# Designing a nanobody against THEM4

The target was the acyl-coenzyme A thioesterase THEM4 from Carboxydothermus.

Target sequence: MNEEEKSPNYCFACGKDNPYGLKLEFSYINDEAVAEFTARPEHQGYNGVMHGGLIATLLDEAMAQWLSFNGVRAVTAEMSIKFKKPVPIGVPLTVKGKMIYKKRKIYEMEGYVFGPEEQILAFAVAKFWQTEGEK

Starting nanobody, numbered sequentially along its chain: QVQLVESGGGLVQAGGSLRLSCAASGSISDFDIVGWYRQAPGKQREVVATSLDDGNAMYADSVKGRFTISRDNDKNTVDLQMNNLKPEDTADYYCRAVELTTSSGVLEYWGQGTQVTVSS

Predicted complex (target, then binder):
């Protein structure tokens, strides 16, 4: 693996080789990055609910995965998050990311965390900076 | 289905101000994300401002300090106050709103646009 591709295997969010990672697996469906995730007890903040920082990780990774599926290498520059409802441990979630707008090297992205029956639990808007070169 | 209609565009001299309004057929309190976008002739559409339902807003670098996105509950509009206008602000301006629901997922609405021309 060349230097430009070495980080995904150890990524905390999606890396398959990170023993402590979330191991998120995204698919590209209808111009959205989509993953299923169920939080385990070790992901909790307060009793029975997922840590807010890890919810932020789900949102950030969903948006980054959309960019990756579209051949864009980028870093998060700015993110605003709304925590609408607690995210319970042990409950199946659907995590989605999509691009809203691009201007040159800036991508405006949105991310969503849905609970069962598509109940919205958290969402974000973010700017990503495209780094060097598309593949 | 919600309809968005922009108003408030027009011709203004450089240094002047305009207030754009985006009227909704439904209640603006239902929108989780609102935003203003613009498209200048011959250019791609770009984000101007985005706001969450708690008032947290993000702005394009080119408009920070000059533009303010807000919600006007009395008029049921999403507004963009544009101060110290420059010729490069000339564009069609579009309103966007997003309603997140438990049964339909994400509902996205766009307006038809309002033209702003800034002369020197």
């Amino acid at each position: 693996m060349n230097e430009e591709e070495k980080s995904p295997n150890y990524c905390f969010a999606c890396g398959k080789d990170n023993p402590y990672g979330l191991k998120l697996e995204f698919s590209y469906i209808n111009d959205e990055a989509v993953a299923e995730f169920t939080a385990r007890p070790e992901h909790q903040g307060y009793n029975g609910v997922m840590h807010g920082g890890l919810i932020a990780t789900l949102l950030d990774e969903a948006m980054a995965q959309w960019l990756s599926f579209n051949g864009v290498r980028a870093v998060t520059a700015e993110m605003s998050i709304k925590f609408k409802k607690p995210v319970p441990i042990g409950v199946p979630l659907t995590v989605k990311g999509k691009m809203i707008y691009k201007k040159r090297k800036i991508y405006e992205m949105e991310g969503y965390v849905f609970g069962p029956e598509e109940q919205i639990l958290a969402f974000a808007v973010a700017k990503f900076w495209q780094t060097e070169g598309e593949k | 289905q919600v309809q968005l209609v922009e108003s408030g565009g027009g011709l203004v001299q450089a240094g002047g101000s305009l207030r754009l309004s985006c009227a909704a057929s439904g209640s603006i309190s239902d929108f989780d994300i609102v935003g203003w976008y613009r498209q200048a002739p011959g250019k791609q559409r770009e984000v101007v401002a985005t706001s969450l339902d708690d008032g947290n807003a993000m702005y394009a670098d080119s408009v920070k300090g000059r533009f303010t996105i807000s919600r006007d509950n009395d008029k049921n509009t999403v507004d963009l106050q544009m101060n110290n206008l420059k010729p490069e602000d000339t564009a069609d301006y579009y309103c966007r709103a997003v309603e997140l629901t438990t049964s339909s997922g994400v509902l996205e609405y766009w307006g038809q646009g309002t033209q702003v021309t800034v002369s020197s």

Every structure here, and every gain or loss in binding, came from computation rather than measurement.

## The three CDR loops

Let's begin with the binder edits I33R/L52P/Y59F, the first in CDR1 and the others in CDR2. The starting nanobody could not be placed reliably on the target, so we cannot say what the old residues touched. Where these edits were made, predicted affinity slipped. The variant's placement was also uncertain, leaving no contacts to explain the drop, and the starting sequence was kept.

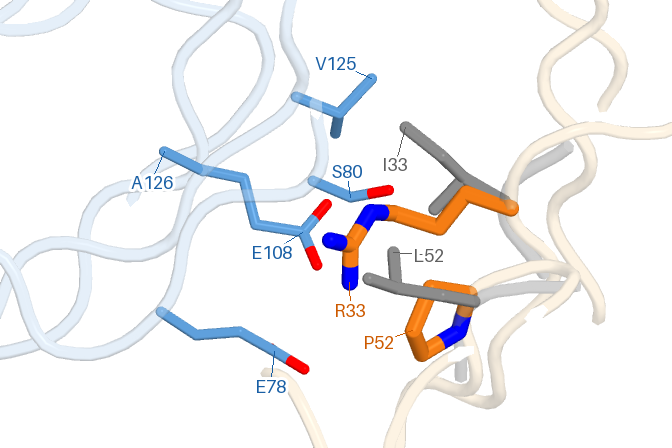
I33R/L52P near target E78, S80 and V125, with the old binder laid onto the new pose, old side chains gray, new ones orange and target residues blue. Only one of the repeated predictions is pictured each time, with dashes for its possible hydrogen bonds; the text goes by what most predictions agree on, which may be fewer bonds.

Next came Y59D/T102N, again at positions with no known partners. Modeling suggested that, upon these edits, the binder gained a great deal of affinity. A definite pose appeared, with D59 making a backbone hydrogen bond to target K127 and N102 grazing target E118. An acid may suit that lysine's neighborhood, but we cannot credit either edit alone. Both were carried forward.

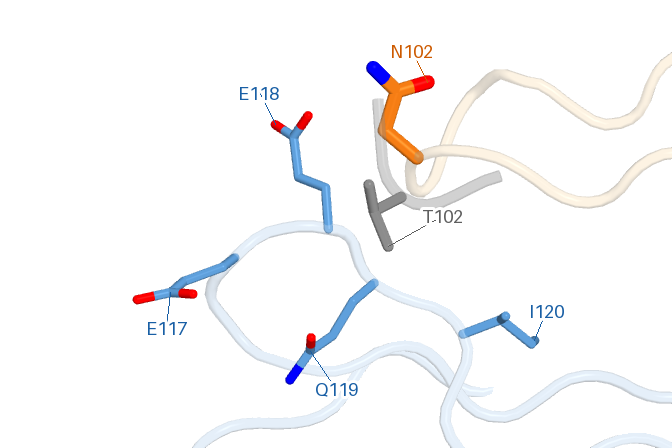
T102N beside target E117, E118, Q119 and I120.

V98F then replaced a CDR3 valine that just brushed target E110. This variant was predicted to associate far less readily than the best design so far, and it had no dependable pose. A phenyl ring may have been too bulky for the space beside E110.

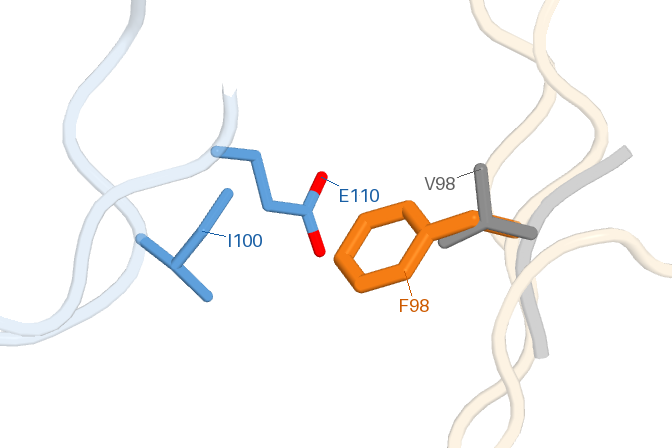
V98F laid onto the earlier design's pose, near target I100 and E110.

## Facing the target's strands

Now consider I33Y/M58F/S103R. Binder I33 had rested against target E110, F123 and V125, and M58 against E78, V125, A126 and K127, while S103 skimmed E118. Where these edits were made, predicted affinity fell sharply, and the binding arrangement became uncertain. All three side chains grew, so crowding was plausible, though no single culprit could be identified.

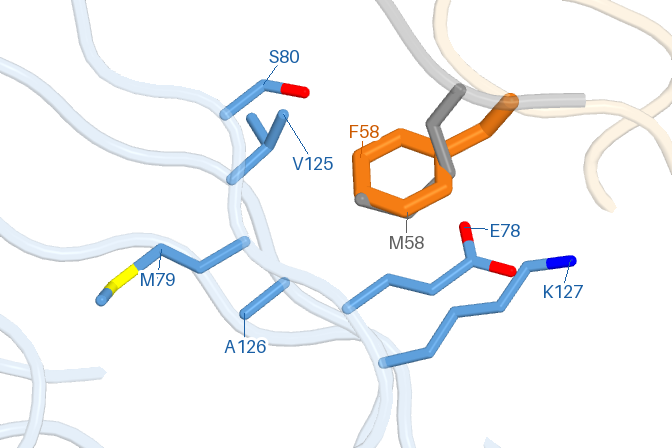
M58F among target E78, V125, A126 and K127.

M58R changed only that methionine, with its contacts to target E78 and V125 through K127. Modeling suggested that the binder lost much of its affinity, and no reliable pose remained. Although E78 offered an opposite charge, the site probably preferred a flexible, nonpolar chain to a cation next to K127.

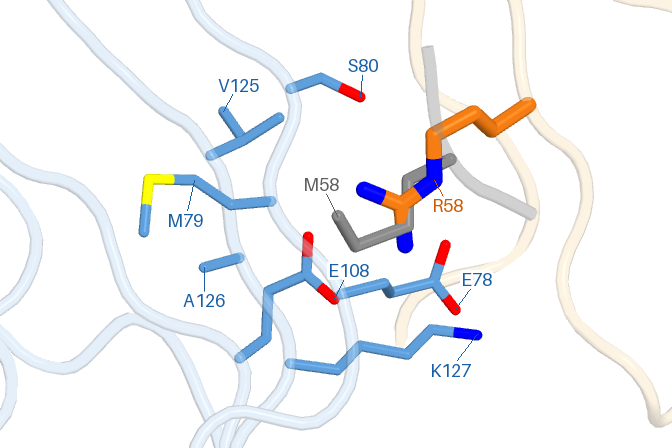
M58R with target E78, E108, V125 and K127.

In CDR3, R96N replaced an arginine that lay against target I100 and formed a salt bridge with target E110. The variant was predicted to associate much less readily, and it could not be positioned with confidence. Asparagine, being short and neutral, presumably supplied neither the reach nor the charge for that bridge.

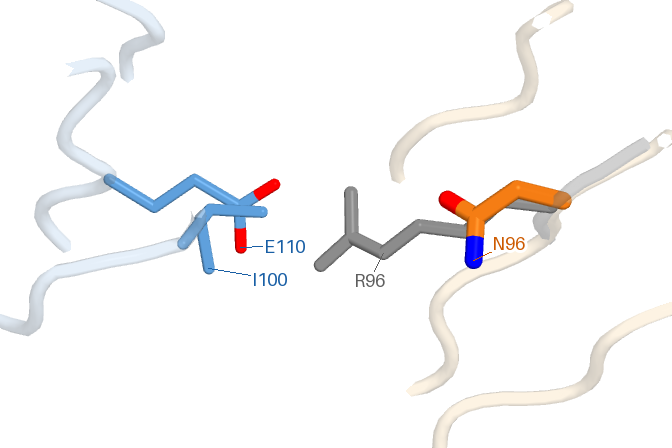
R96N laid onto the earlier design's pose, beside target I100 and E110.

I33L/D53G/N102Q touched all three loops. Binder I33 had contacted target E110, F123 and V125, D53 had formed a salt bridge with K82, and N102 had grazed E118. With these edits, computed affinity dropped steeply and the pose became unreliable. Removing the acid or reshaping the nonpolar contact could each have contributed.

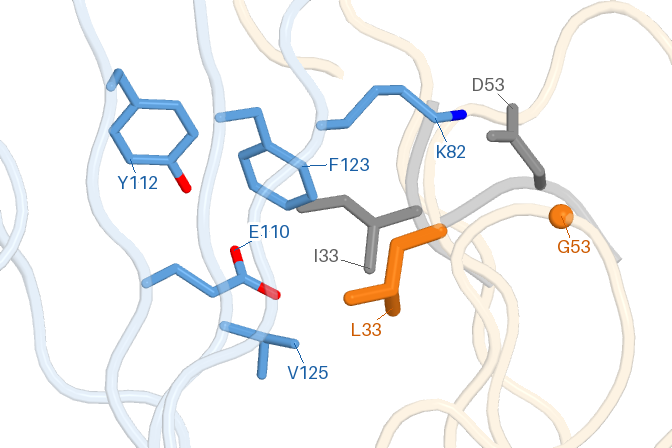
I33L/D53G near target K82, E110, F123 and V125.

V34L/L52I/L100I exchanged aliphatic side chains. Binder V34 had no lasting target contact, L52 lay against target S80, I81, K82, F123 and V125, and L100 against Y112, I120 and F123. Modeling suggested that, upon these edits, the binder gained affinity.

L34 still made no steady contact, and I52 kept the old partners except K82. Binder I100 added target F114, while framework R45 came to rest on target Y101. Isoleucine's branched shape may have fitted these largely nonpolar surfaces better, but this design could not separate the edits. All three were carried forward.

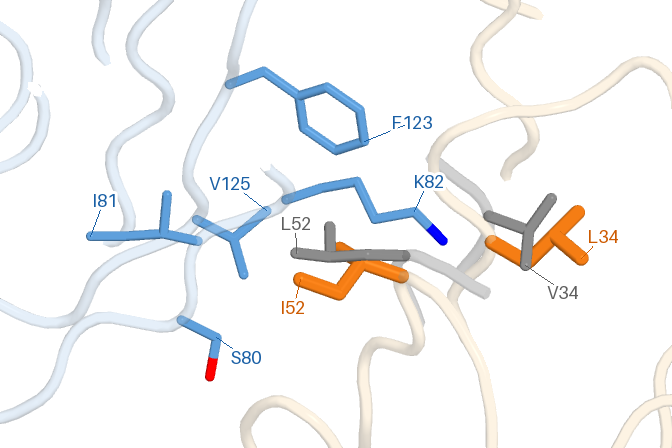
L52I and V34L, shown with target S80, I81, K82, F123 and V125.

R96L/V98G/T101R took us back to CDR3. Binder R96 had paired with target E110, V98 had no persistent partner, and T101 lightly touched F114 and E118. This variant was predicted to associate far less readily than the best design so far, with no trustworthy pose. Losing the salt bridge was a likely cause, as with R96N, although glycine may also have loosened the loop.

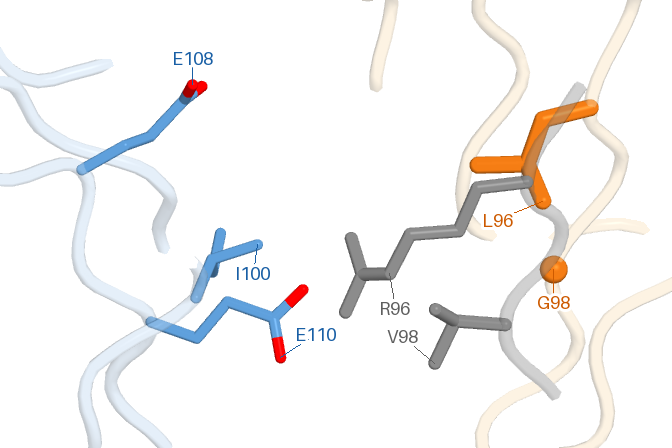
R96L/V98G near target I100, E108 and E110.

Before D53L/I100L/N102Y, binder D53 bridged to target K82, I100 contacted Y112, F114, I120 and F123, and N102 skimmed E117 through I120. Where these edits were made, predicted affinity fell a long way. L53 still touched K82 but could not pair with its charge, L100 lost F114, and Y102 leaned on E118. The losses may have outweighed anything the tyrosine offered.

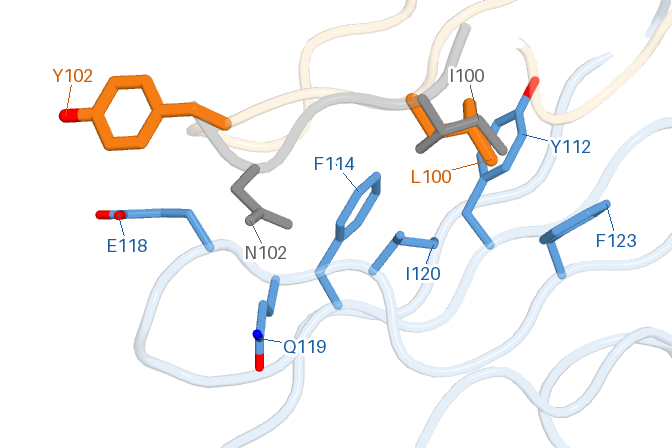
I100L/N102Y with target Y112, F114, E118, I120 and F123.

What about I52L alone? It restored the original leucine where isoleucine had contacted target S80, I81, F123 and V125. Modeling suggested that the binder lost affinity. Leucine touched the same residues, so the contacts did not explain the difference. Still, this comparison isolated a preference for isoleucine, perhaps because branching close to the backbone gave a snugger or stiffer fit.

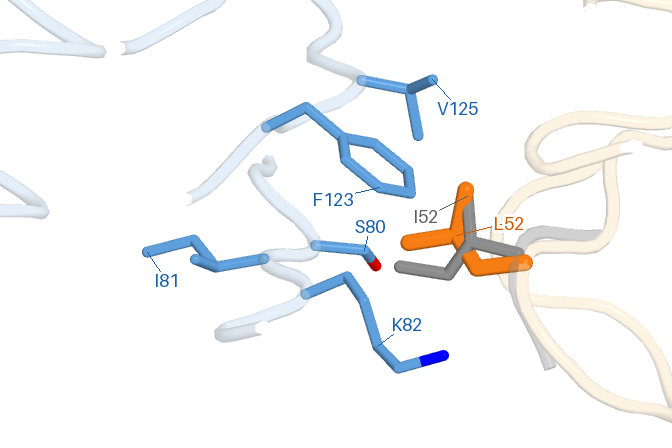
I52L against target S80, I81, K82, F123 and V125.

## The CDR3 tip and the wider interface

N102S shortened the binder residue that had been brushing target E117 through I120. This variant was predicted to associate more readily than the best design so far. S102 settled against E118, and its neighbor S103 gained a backbone hydrogen bond to target K96 and contacts with F114 and E118, although binder R45 stopped packing against Y101. The smaller side chain probably let the loop tip sit closer. This edit was carried forward.

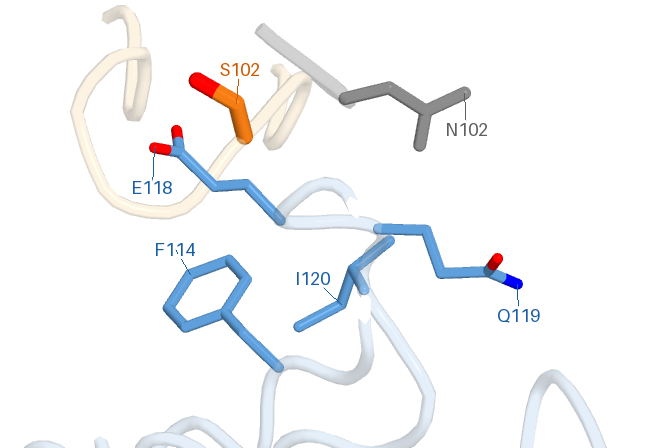
N102S beside target F114, E118, Q119 and I120.

Then came D32Q/I100L/S103D. Binder D32 had bridged to target K84 and touched F123, and I100 had covered Y112, F114, I120 and F123. S103 had held K96, F114 and E118, including a hydrogen bond between its backbone and that of E118. Where these edits were made, modeled affinity dropped sharply.

Q32 kept only F123, L100 kept the same partners, and D103 scarcely reached E118. Binder S104 took over the contacts with K96 and F114, M58 shifted from target E108 to E78, and D61 lost its salt bridge to target K127. Lost charge pairs and repulsion between D103 and E118 were both plausible causes.

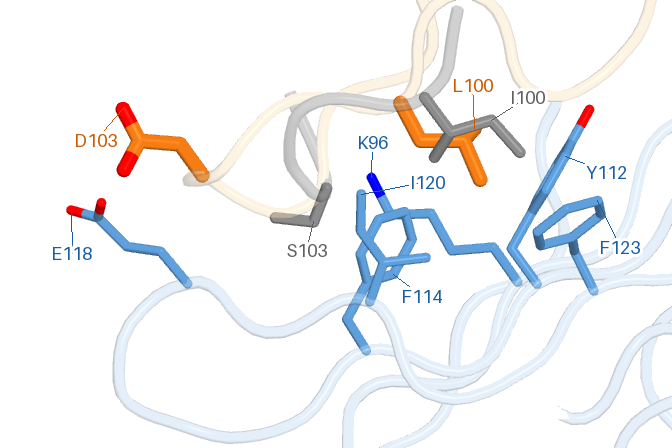
I100L/S103D with target K96, Y112, F114, E118 and F123.

With I52V/A57L/S102K, the residues replaced were I52, on target S80 through K82, F123 and V125; A57, with a backbone hydrogen bond to S80; and S102, against E118. Modeling suggested a large loss of affinity, and no clear pose emerged. Valine may have underfilled its site, or the longer chains may have crowded theirs. A lysine near E118 was not enough to rescue the combination.

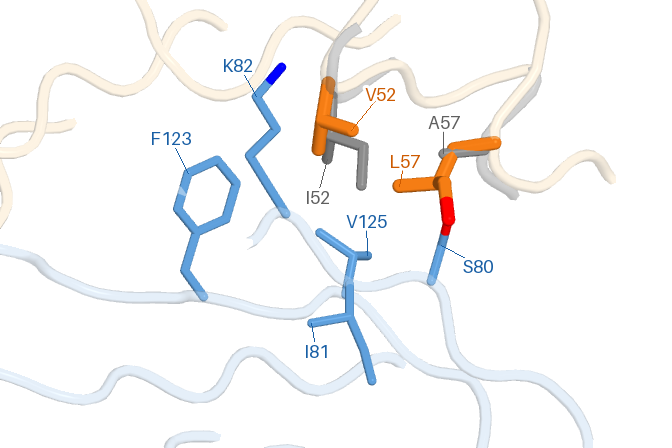
I52V/A57L near target S80, I81, K82, F123 and V125.

T101H/S102Q/S104A changed three binder residues around target E118: T101 had grazed it, S102 had rested on it, and S104 had hydrogen-bonded to it. The variant was predicted to associate less readily. H101 still grazed E118, Q102 moved to target Q119, and A104 had no stable partner. The unedited S103 also lost its bond to K96 and its packing against F114 and E118, suggesting that the whole tip had shifted.

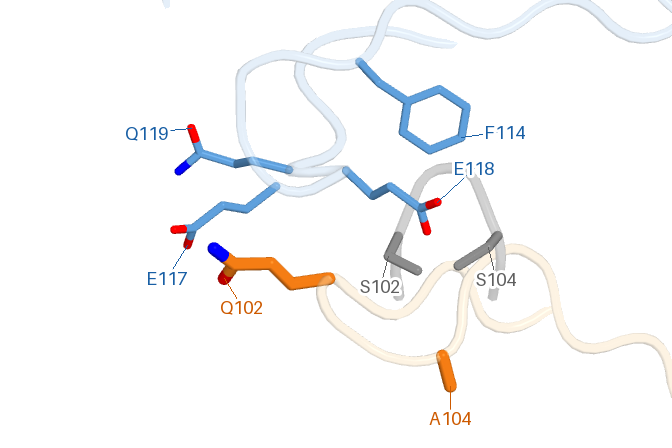
S102Q/S104A beside target F114, E117, E118 and Q119.

## CDR2 and CDR3 across the strands

R96Q put a neutral amide in place of the binder arginine that contacted target I100 and bridged to E110. Where this edit was made, predicted affinity plunged. Q96 held no steady contact. Elsewhere, binder Q44 and V47 met target Y101 and N56 bonded to S80, but R45 and A57 lost their backbone hydrogen bonds, and T50 left target V125. As with asparagine and leucine here, the missing positive charge was a likely reason.

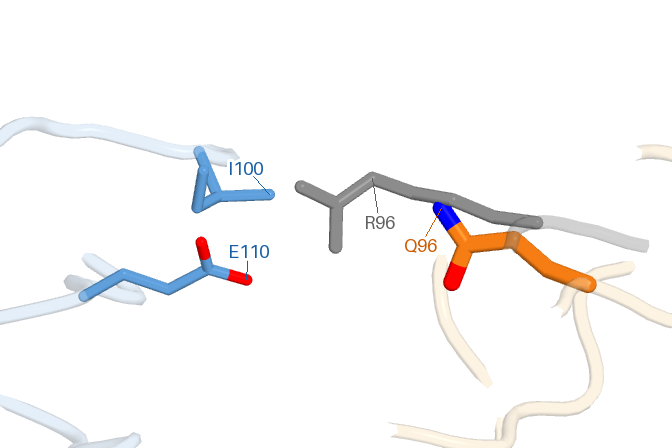
R96Q with target I100 and E110.

Before D53E/S103L/V106T, binder D53 only brushed target K82, S103 engaged K96, F114 and E118, and V106 lay on Y112. Modeling suggested that, upon these edits, the binder lost a great deal of affinity. E53 still brushed K82, and L103 kept the serine's partners while adding target T94. But T106 only skimmed target K98 and Y112, binder I33 and T50 lost V125, and A57 lost its bond to S80. Extra bulk at the tip or a polar group beside Y112 may have unsettled the fit.

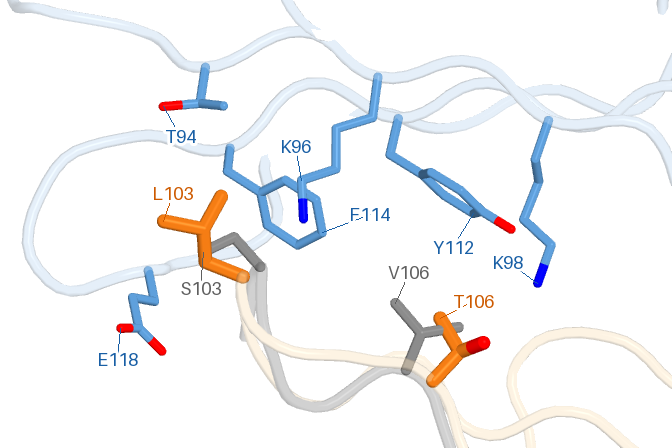
S103L/V106T near target T94, K96, Y112, F114 and E118.

I52L/S103A altered the binder isoleucine on target S80 through K82, F123 and V125, along with the serine on K96, F114 and E118. This variant was predicted to associate less readily than the best design so far. L52 lost K82, while A103 kept the serine's partners but lacked the backbone bond with E118. Since I52L had already been unfavorable alone, we cannot say that alanine added a penalty.

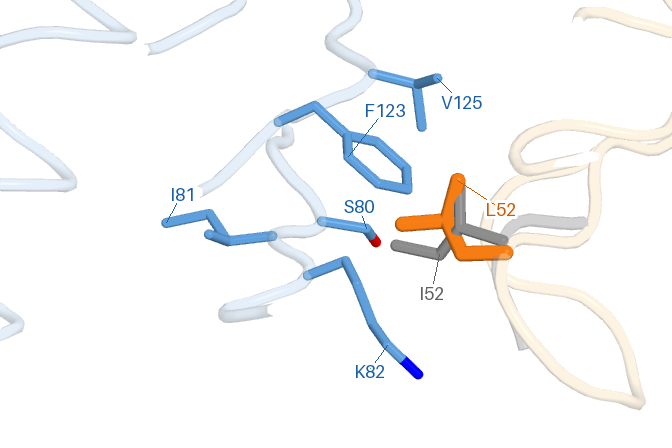
I52L among target S80, I81, K82, F123 and V125.

## The interface as a whole

The best design overall carried V34L/L52I/Y59D/L100I/T102S. It had a confidently modeled interface and was predicted to bind far better than the starting nanobody.

Final sequence: QVQLVESGGGLVQAGGSLRLSCAASGSISDFDILGWYRQAPGKQREVVATSIDDGNAMDADSVKGRFTISRDNDKNTVDLQMNNLKPEDTADYYCRAVEITSSSGVLEYWGQGTQVTVSS

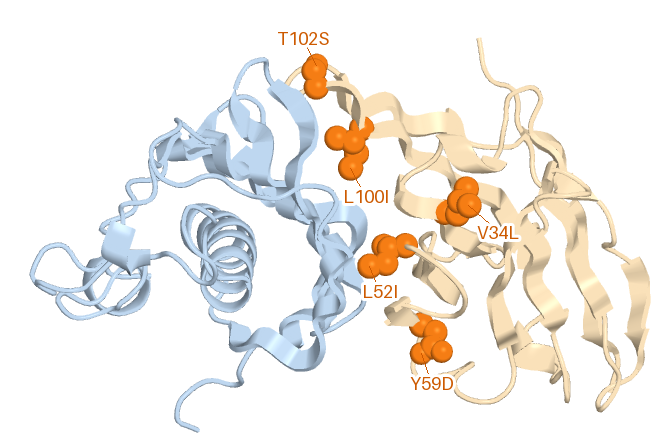
The whole final complex, with the target pale blue, the binder pale orange and the side chains of V34L/L52I/Y59D/L100I/T102S as orange spheres.

So what did this target want? The predictions favored aliphatic side chains over its strands: binder I33 and I52 on target F123 and V125, M58 beside A126, I100 on the patch including Y112 and F114, and V106 on Y112. Single edits supported isoleucine over leucine at 52 and methionine over arginine at 58; evidence for the others came from combined edits.

They also favored complementary charges, most clearly binder R96 opposite target E110. In the final model, binder D32, E46, D61 and K64 paired with target K84, K103, K127 and E78, respectively, while A57 and D59 made backbone hydrogen bonds to S80 and K127. At the CDR3 tip, the preference was for small, polar serines at 102 through 104, close against target E118.

The predictions argued against neutralizing R96, putting phenylalanine at 98 or arginine at 58, and, less certainly, removing the acids at 32 and 53 or adding bulk or charge to the tip. Once a pose was established, they favored modest changes in side-chain shape and size that left the charges intact.